Fitting a nanobody to a DUF924 protein

This site on a DUF924 domain-containing protein from Woeseiaceae mixes charged groups, exposed backbone and nonpolar patches across helices and loops. A nanobody has to cover the nonpolar parts while compensating the polar ones for the water it displaces. Every structure and binding verdict here comes from computation rather than experiment.

The target sequence, possibly a single domain, is MNETTAADVLKFWFDDIEKVRWFKSDPDFDRELEERFGALLAAARNGELTDWCETASGYLALIIVLDQFSRNIFRGRADAFAADDQALQLTLDGIDKGIDEELTLEQRSFFYLPLRHAEDLVMQQLGLRKTRELNAAGYGSDKYALNHLQLIERFGRFPHRNRVLGRADTIEEAQYLADGSAGF

The starting nanobody is QVQLVESGGGLVQAGDSLRLSCAASGLTFDDYIMGWFRQAPGREREFVASILWNGAAFYGTDSVKGRFAISRDNAKNTMYLQMNSLKPEDTAVYYCAAKEEYGEGRAFVYWGQGTQVTVSS

Modelled complex:
């Protein structure tokens, strides 16, 4: 039995760590997550934590484990994305059931991230709408949601995933990845 | 921990060639897009060239295209810029830079200290 609880996950993610760590590539942080939560992630992927969906907090914690911890623990490997469909289904089901409406604005921003991570235009459009609802309520900006949508509109997929997923770049994707004039 | 160190700069005559090197440490080199930038006095820093993990190369302006060649040796964690037919307007500090290929950001986040290239007439 896994001893880590949904409350442990939420405390760690929202209370224990500096929020800047959410947005940084940091090998020490990635290793810390793997050591502490690697077994939990495996259990979540195997469908062993469905009882966490009995509360809004548990529902969110499961999405964070599947969507966010995967990206830290498997950074630079295809397995970082392997649970994306599972996390996306939880997000869609949770929206349909109003689970997201029980969460704080900051918590909701993570509840919706699987939409932004989908290589699917309809999911990206829903993700942008949900982000803008948070913006209208005073939380965050639509910068990243809009950027992700624009990539899916332009390429149908995220070019930065091509190498780790074994997908050959198109010429236009390689130019996008290599373009140094856009931001330094 | 991450370090990018340029070498190979110097004072040369117009028409000469130089080869710049960038030695990288503290990163998994193969996971990075590598780039060269330059900055002349009083000017904004300018993109020169970049190179993907597999050797695909891209160049920033027509003025360097055909004269400069970027390359990388992943076994040696080193990137190169071969500069041929140098002109006085190529005078600048040249910077090595890196960004993760799988990262969502487009900005180069690691930078070297720069190496001076001076081309006299």
């Amino acid at each position: 039995m896994n001893e880590t609880t949904a409350a442990d996950v939420l405390k760690f993610w929202f209370d224990d760590i500096e929020k800047v760590r959410w947005f940084k590539s940091d090998p020490d942080f990635d290793r810390e997550l793997e050591e502490r939560f690697g077994a939990l992630l495996a259990a979540a992927r195997n469908g062993e934590l469905t009882d966490w969906c009995e509360t809004a907090s548990g529902y969110l914690a499961l999405i964070i484990v599947l969507d966010q911890f995967s990206r830290n623990i498997f950074r630079g490997r295809a397995d970082a994305f392997a649970a994306d469909d599972q996390a996306l289904q939880l997000t869609l089901d949770g929206i349909d059931k109003g689970i997201d409406e029980e969460l704080t604005l900051e918590q909701r921003s993570f509840f919706y991230l699987p939409l932004r991570h989908a290589e699917d235009l309809v999911m990206q459009q829903l993700g942008l709408r949900k982000t803008r609802e948070l913006n209208a309520a005073g939380y965050g900006s639509d910068k990243y949601a809009l950027n992700h949508l624009q990539l899916i509109e332009r390429f149908g997929r995220f070019p930065h995933r091509n190498r780790v997923l074994g997908r050959a770049d198109t010429i236009e994707e390689a130019q996008y990845l290599a373009d140094g004039s856009a931001g330094f | 921990q991450v370090q990018l160190v340029e070498s190979g700069g110097g004072l040369v005559q117009a028409g000469d060639s130089l080869r710049l090197s960038c030695a990288a440490s503290g990163l998994t080199f193969d996971d990075y897009i590598m780039g060269w930038f330059r900055q002349a006095p009083g000017r904004e820093r300018e993109f020169v060239a970049s190179i993907l993990w597999n050797g695909a190369a891209f160049y920033g302006t027509d003025s360097v295209k055909g004269r400069f060649a970027i390359s990388r040796d992943n076994a040696k964690n080193t990137m190169y810029l071969q500069m041929n037919s140098l002109k006085p307007e190529d005078t600048a500090v040249y910077y090595c830079a890196a960004k993760e290929e799988y990262g969502e950001g487009r900005a180069f986040v690691y930078w070297g200290q720069g190496t001076q290239v001076t081309v006299s007439s």

Numbering runs sequentially along each chain, not by an antibody scheme. Replaced residues always belong to the binder, and each variant is built on, and compared with, the best design so far.

With glutamine in place of Asp30 and asparagine in place of Tyr102, the predicted binding outlook is negative. Asp30, in CDR1, made a backbone hydrogen bond to target Arg163, and Tyr102, in CDR3, lay against target Gly76. The variant has no reliable pose, so neither replacement can be singled out.

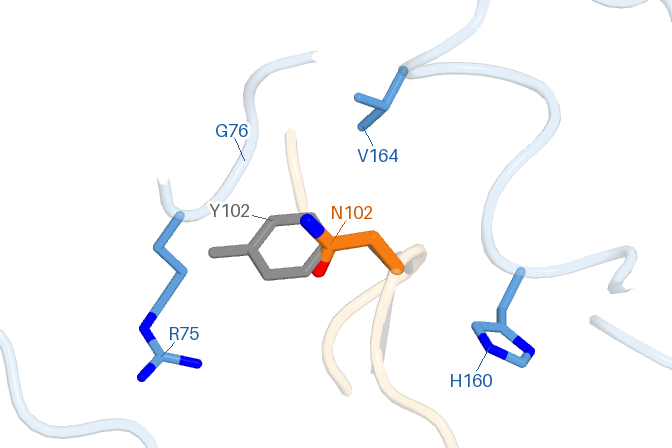
Asparagine in place of Tyr102 near target Arg75, Gly76, His160 and Val164, with the old side chain gray, the new one orange and target residues blue. These views use one predicted model apiece and draw its polar contacts as dashes; a bond that most other predictions lack is treated as absent in the text.

Relative to the starting design, valine in place of Asp31 with serine in place of Asn54 is predicted to bind better. Valine only grazes target Arg163, where aspartate formed a salt bridge, and position 54 in CDR2 makes no lasting contact either way. The contacts do not explain the gain, but both replacements carry forward.

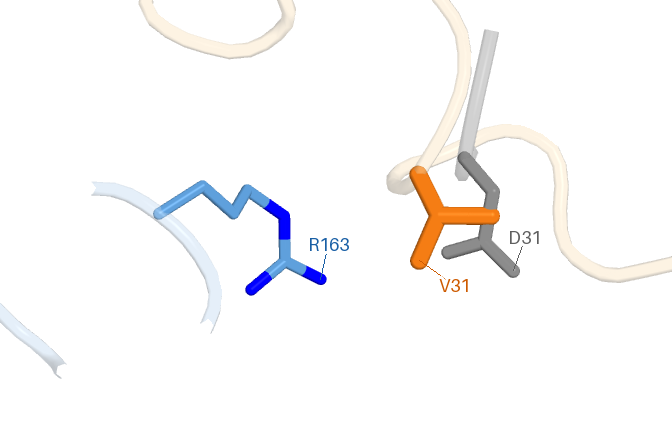
Valine in place of Asp31, beside target Arg163.

Serine in place of Tyr102 with histidine in place of Val109 is computed to bind much more weakly. The tyrosine ring covered target Arg75, Gly76 and Val164, while Val109 had no steady partner. Losing that cover may matter in this background, but no trustworthy pose emerges to show it.

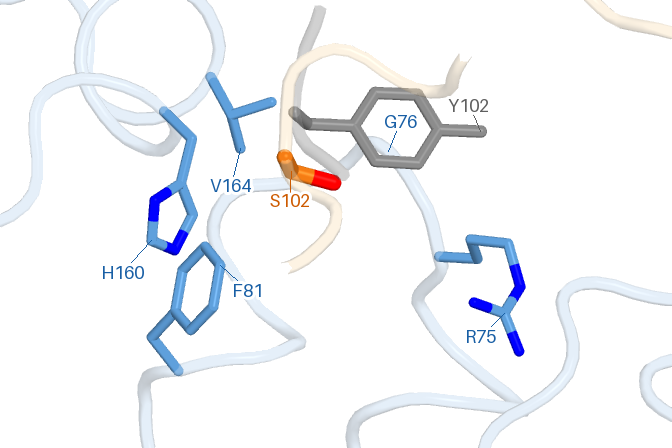
Serine in place of Tyr102, near target Arg75, Gly76 and Val164.

For serine in place of Trp53 and asparagine in place of Arg106, the modelled outlook is negative. Trp53 rested on target Arg163, which serine hardly reaches here. Arg106 lay against target Tyr176 and Ala182 and hydrogen-bonded to the Tyr176 backbone, whereas the shorter asparagine merely skims that stretch. Framework Phe37 gains contact with target Gly180, apparently too little to compensate.

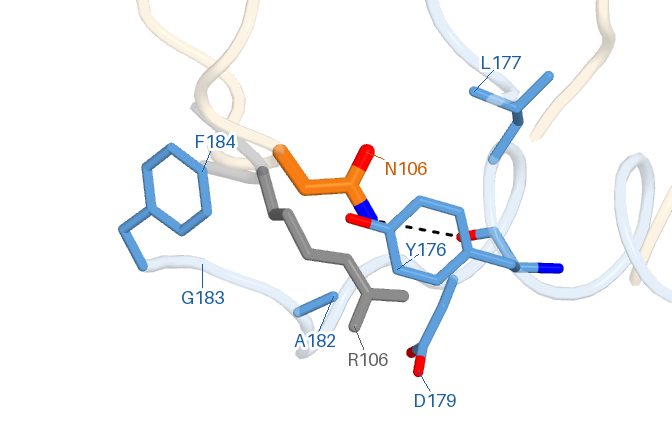
Asparagine in place of Arg106, near target Tyr176, Asp179 and Ala182.

Serine in place of Trp53, now with histidine in place of Val109, is expected to bind better than the best design so far. The small hydroxyl hydrogen-bonds to target Arg163, a plausible exchange for ring packing, while His109 finds no steady partner. This suggests that losing Arg106 caused the previous setback. Ser53 and His109 are both kept.

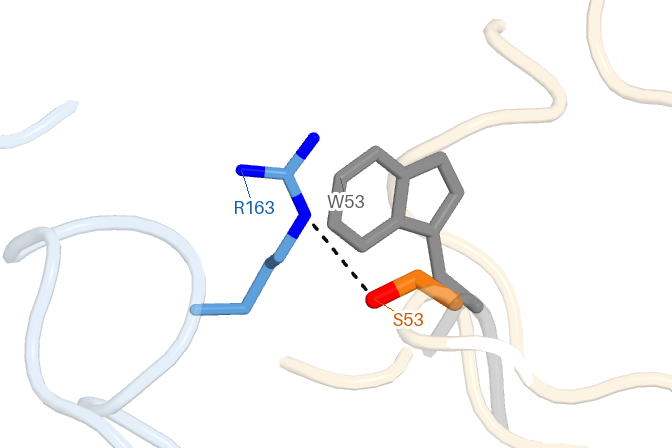
Serine in place of Trp53, beside target Arg163.

Much weaker binding is computed for leucine in place of Glu100 with glutamine in place of Ala107. Both side chains at 100 just brush target Ser25, and position 107 shifts from target Phe184 to Gly183. These modest changes do not account for so large a drop.

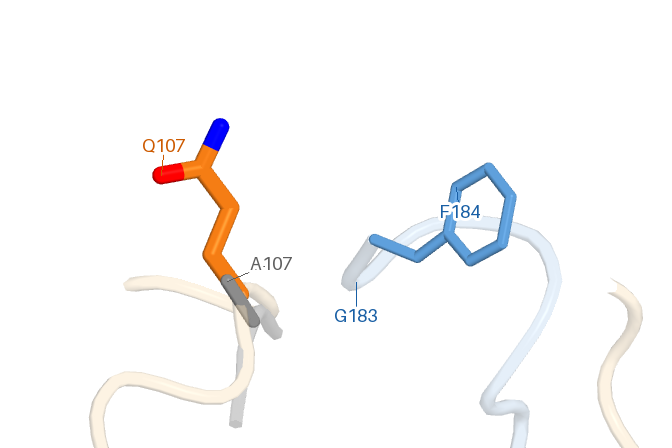
Glutamine in place of Ala107, near target Gly183 and Phe184.

With tyrosine in place of Phe58, serine in place of Gly103, glycine in place of Glu104 and glutamate in place of Arg106, the predicted outlook is very negative. Phe58 covered target Ala174, Gln175 and Ala178, Glu104 hydrogen-bonded to target His148, and Arg106 formed a salt bridge with target Asp179. Glutamate at 106 could turn that attraction into repulsion, though the pose is too uncertain to apportion blame.

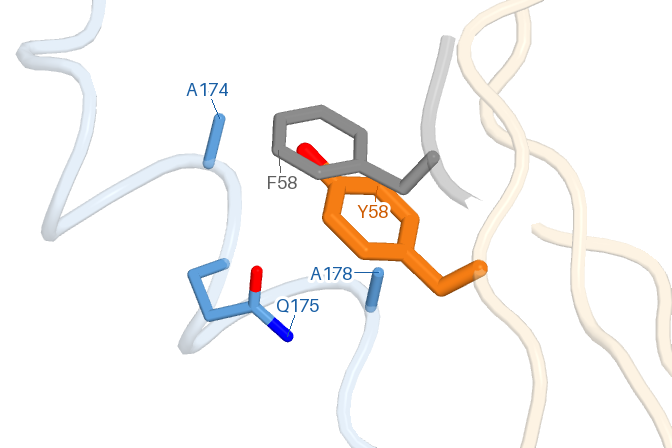
Tyrosine in place of Phe58, near target Ala174, Gln175 and Ala178.

Asparagine in place of Asp30, phenylalanine in place of Leu52, lysine in place of Gly103 and glycine in place of Ala107 together are predicted to bind far worse. Asp30 had by now paired its charge with target Arg163, and Leu52 fitted against target Ala174, Leu177 and Ala178. A ring might crowd that helical patch, but there is no dependable pose to check.

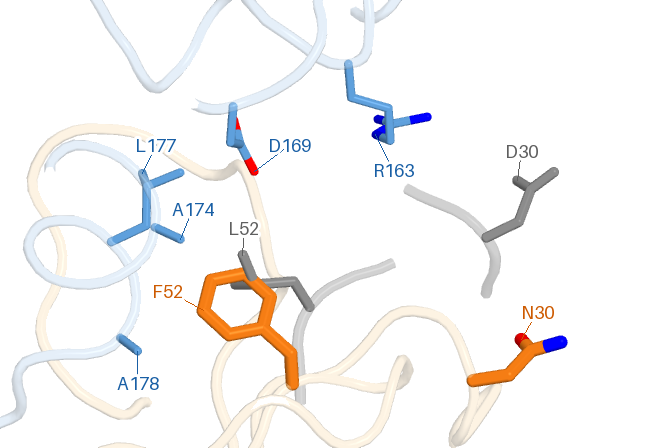
Phenylalanine in place of Leu52 and asparagine in place of Asp30, near target Arg163, Ala174, Leu177 and Ala178.

Much weaker binding is computed for serine in place of Asp30, tyrosine in place of both Ser50 and Ser53, and asparagine in place of Glu101. The two original serines hydrogen-bonded to the target, Ser50 to the Ala178 backbone and Ser53 to Arg163, and tyrosine may not reproduce that geometry. Removing the Glu101 charge near target Asp169 brings no rescue, and the pose is unresolved.

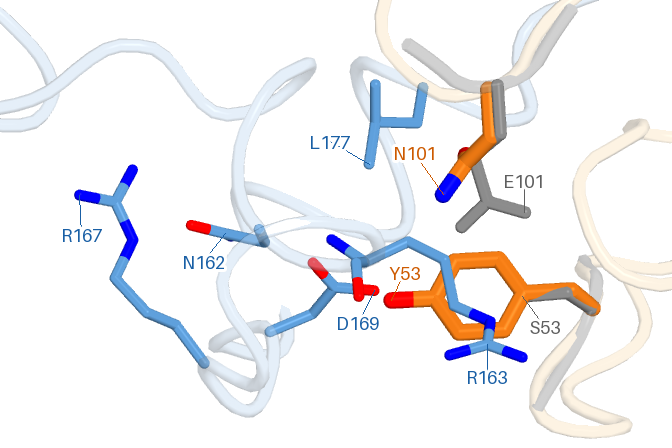
Asparagine in place of Glu101 and tyrosine in place of Ser53, overlaid on the earlier pose near target Arg163, Asp169 and Leu177.

For histidine in place of both Glu101 and Glu104, the modelled outlook is very negative. Glu101 lay against target Arg163, and Glu104 engaged target His148 and His160. No convincing pose remains, perhaps because carboxylates suit these partners better than imidazoles do.

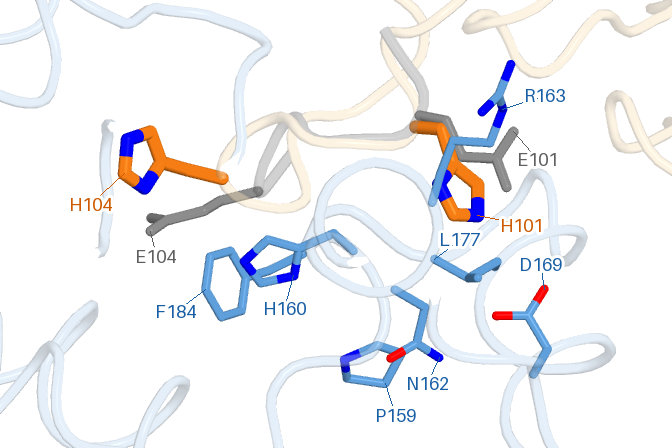
Histidine in place of Glu101 and Glu104, near target His160, Arg163 and Asp169.

Serine in place of Asp30 with glutamine in place of Ala107 is expected to bind about the same as the best design so far. Ser30 gives up the salt bridge to target Arg163 but keeps the backbone hydrogen bond, and Gln107 again moves from target Phe184 to Gly183. The charge at 30 looks dispensable here, but the pair is not adopted.

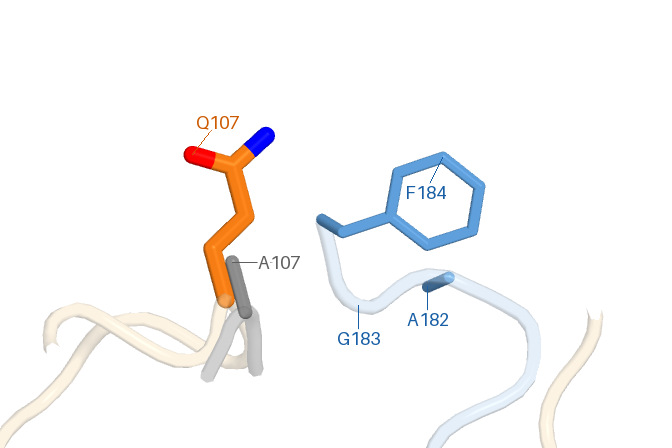
Glutamine in place of Ala107, near target Ala182, Gly183 and Phe184.

Computed binding is far weaker with serine in place of Gly103 and leucine in place of Phe108. Gly103 only skimmed target His160, and Phe108 only skimmed target Gly180, Gly183 and Phe184. Such light contacts cannot explain why the pose becomes unreliable; these residues may instead shape CDR3.

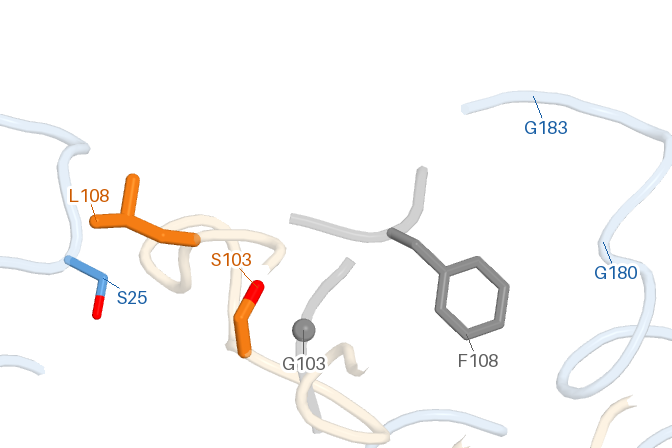
Leucine in place of Phe108 and serine in place of Gly103, overlaid on the earlier pose near target Ser25, Gly180 and Gly183.

With serine in place of Asp30 and asparagine in place of Arg106, the predicted outlook is very negative. Ser30 loses hold of target Arg163. Asn106 touches and hydrogen-bonds to target Tyr176 but cannot form the salt bridge with target Asp179. Since Ser30 was tolerated earlier, the missing arginine is the stronger suspect.

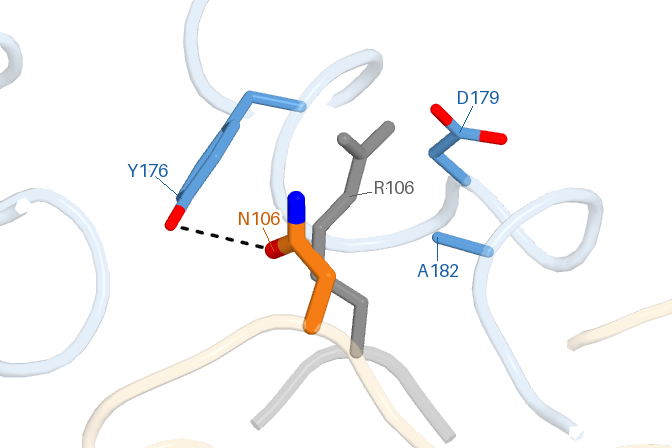
Asparagine in place of Arg106, near target Tyr176, Asp179 and Ala182.

Aspartate in place of Val31 with serine in place of Ala57 is predicted to bind worse than the best design so far. Asp31 regains its salt bridge with target Arg163, but binder Asp30 loses its own, and position 57 stays out of steady contact. The neighboring aspartates seem to compete for one arginine.

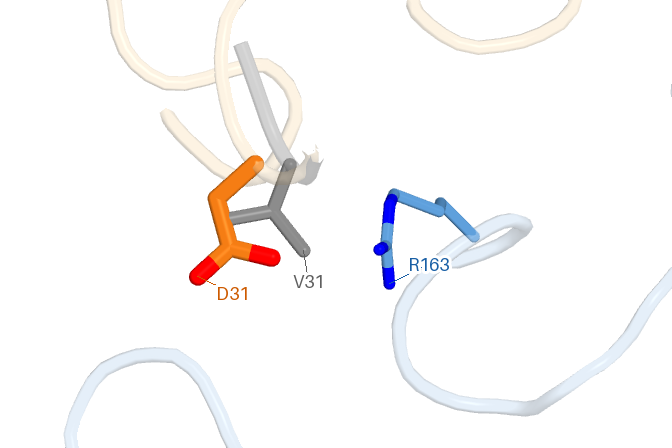
Aspartate in place of Val31, beside target Arg163.

Far weaker binding is computed for glutamate in place of Ser53 with isoleucine in place of Phe108. Glutamate might seem a natural partner for target Arg163, which Ser53 hydrogen-bonded, yet no credible pose results. Phe108 is again missing from a much poorer variant, hinting that its ring matters.

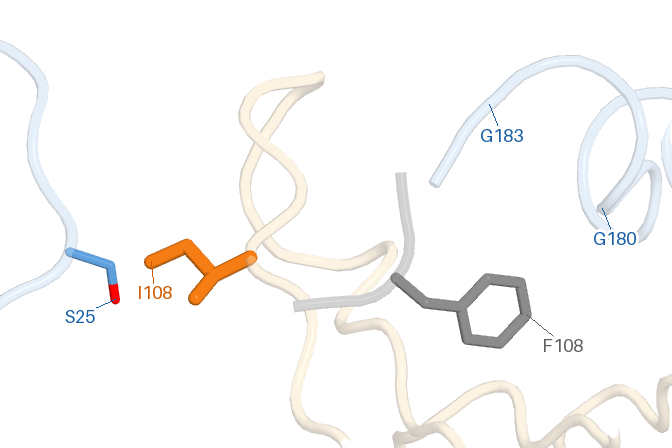
Isoleucine in place of Phe108, overlaid on the earlier pose near target Ser25, Gly180 and Gly183.

For valine in place of Ile33, isoleucine in place of both Phe58 and Arg106, and phenylalanine in place of Tyr102, the modelled outlook is very negative. Ile33 rested on target Leu177, and Phe58 on the same helix. Trimming both while removing the Arg106 salt bridge could weaken the center of the interface, though the pose is indeterminate.

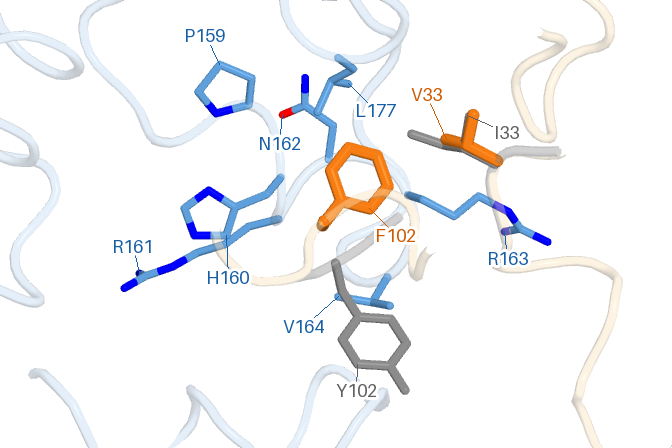
Phenylalanine in place of Tyr102 and valine in place of Ile33, overlaid on the earlier pose near target His160, Val164 and Leu177.

Serine in place of Asp30, leucine in place of Glu100, serine in place of Tyr102 and glutamine in place of Ala107 together are predicted to bind better. Leu100 now lies against target Arg75, formerly covered by Tyr102, while Ser102 retains target Val164. Ser30 only grazes target Arg163, Gln107 meets target Gly183, and binder Glu104 adds packing against target His148. Leu100 and Ser102 each appeared separately in much poorer variants, so perhaps leucine needs the room that tyrosine vacates. All four carry forward.

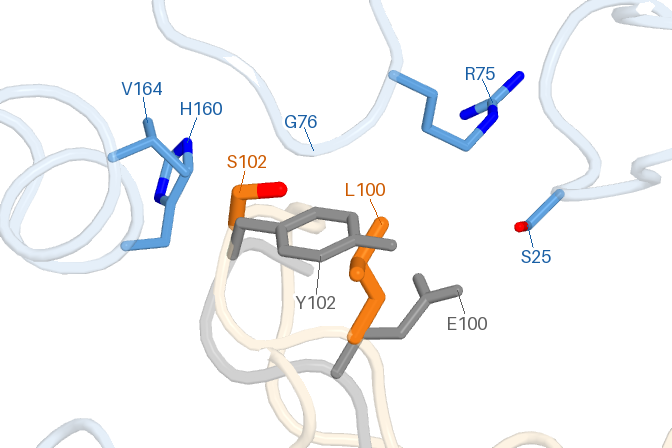
Serine in place of Tyr102 and leucine in place of Glu100, near target Arg75, Gly76 and Val164.

Computed binding is much weaker with glutamate in place of Arg106 and serine in place of Gln107. Arg106 had paired with target Asp179, hydrogen-bonded to the target backbone at Tyr176, Gly183 and Phe184, and lain against target Ala182. Gln107 touched only target Gly183. The pose is no longer reliable, and the charge reversal is the likelier cause.

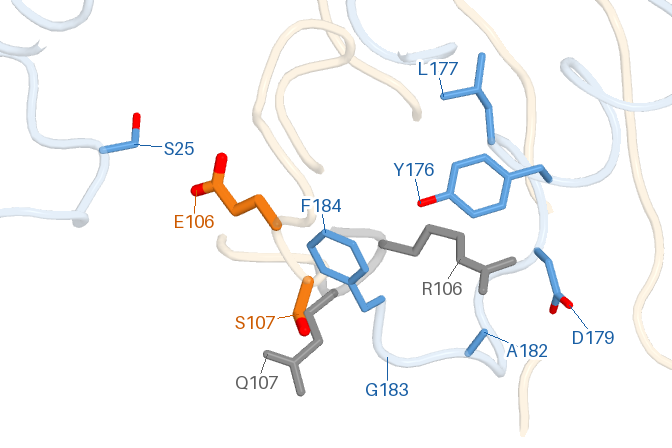
Glutamate in place of Arg106 and serine in place of Gln107, overlaid on the earlier pose near target Tyr176, Asp179 and Phe184.

The best design overall carries Ser30, Val31, Ser53, Ser54, Leu100, Ser102, Gln107 and His109. It is predicted to bind far better than the start, with moderate confidence in its interface. Its sequence is QVQLVESGGGLVQAGDSLRLSCAASGLTFSVYIMGWFRQAPGREREFVASILSSGAAFYGTDSVKGRFAISRDNAKNTMYLQMNSLKPEDTAVYYCAAKLESGEGRQFHYWGQGTQVTVSS

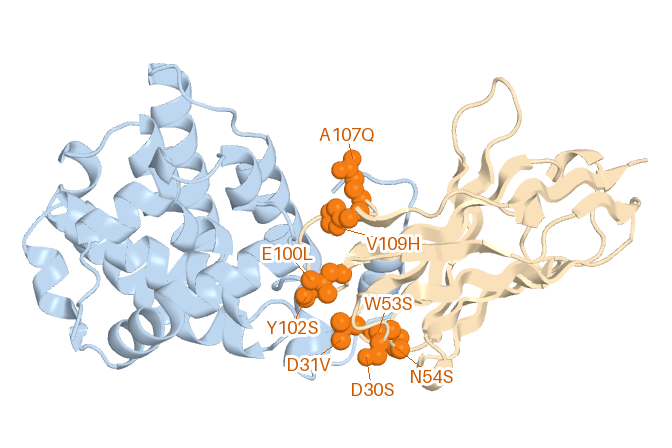
The whole final complex, with the target pale blue, the binder pale orange and side chains that differ from the start as orange spheres.

The predictions favor a long, positive side chain at binder position 106, with arginine reaching target Tyr176, Asp179 and Phe184; every variant lacking it fares worse. They favor nonpolar Ile33, Leu52 and Phe58 on the target helix around Leu177 and Ala178, a small hydroxyl at 50 for its backbone, and framework Phe37 and Phe47 over target Gly180. Target Arg163 appears well served by binder Ser53 and Glu101, and target His148 and His160 by binder Glu104. Leucine at 100 is favored alongside serine at 102.

The predictions argue against an acid at 106, adjacent aspartates at 30 and 31, and replacing Gly103 or Phe108. Because replacements always came in groups, each of these preferences remains an inference.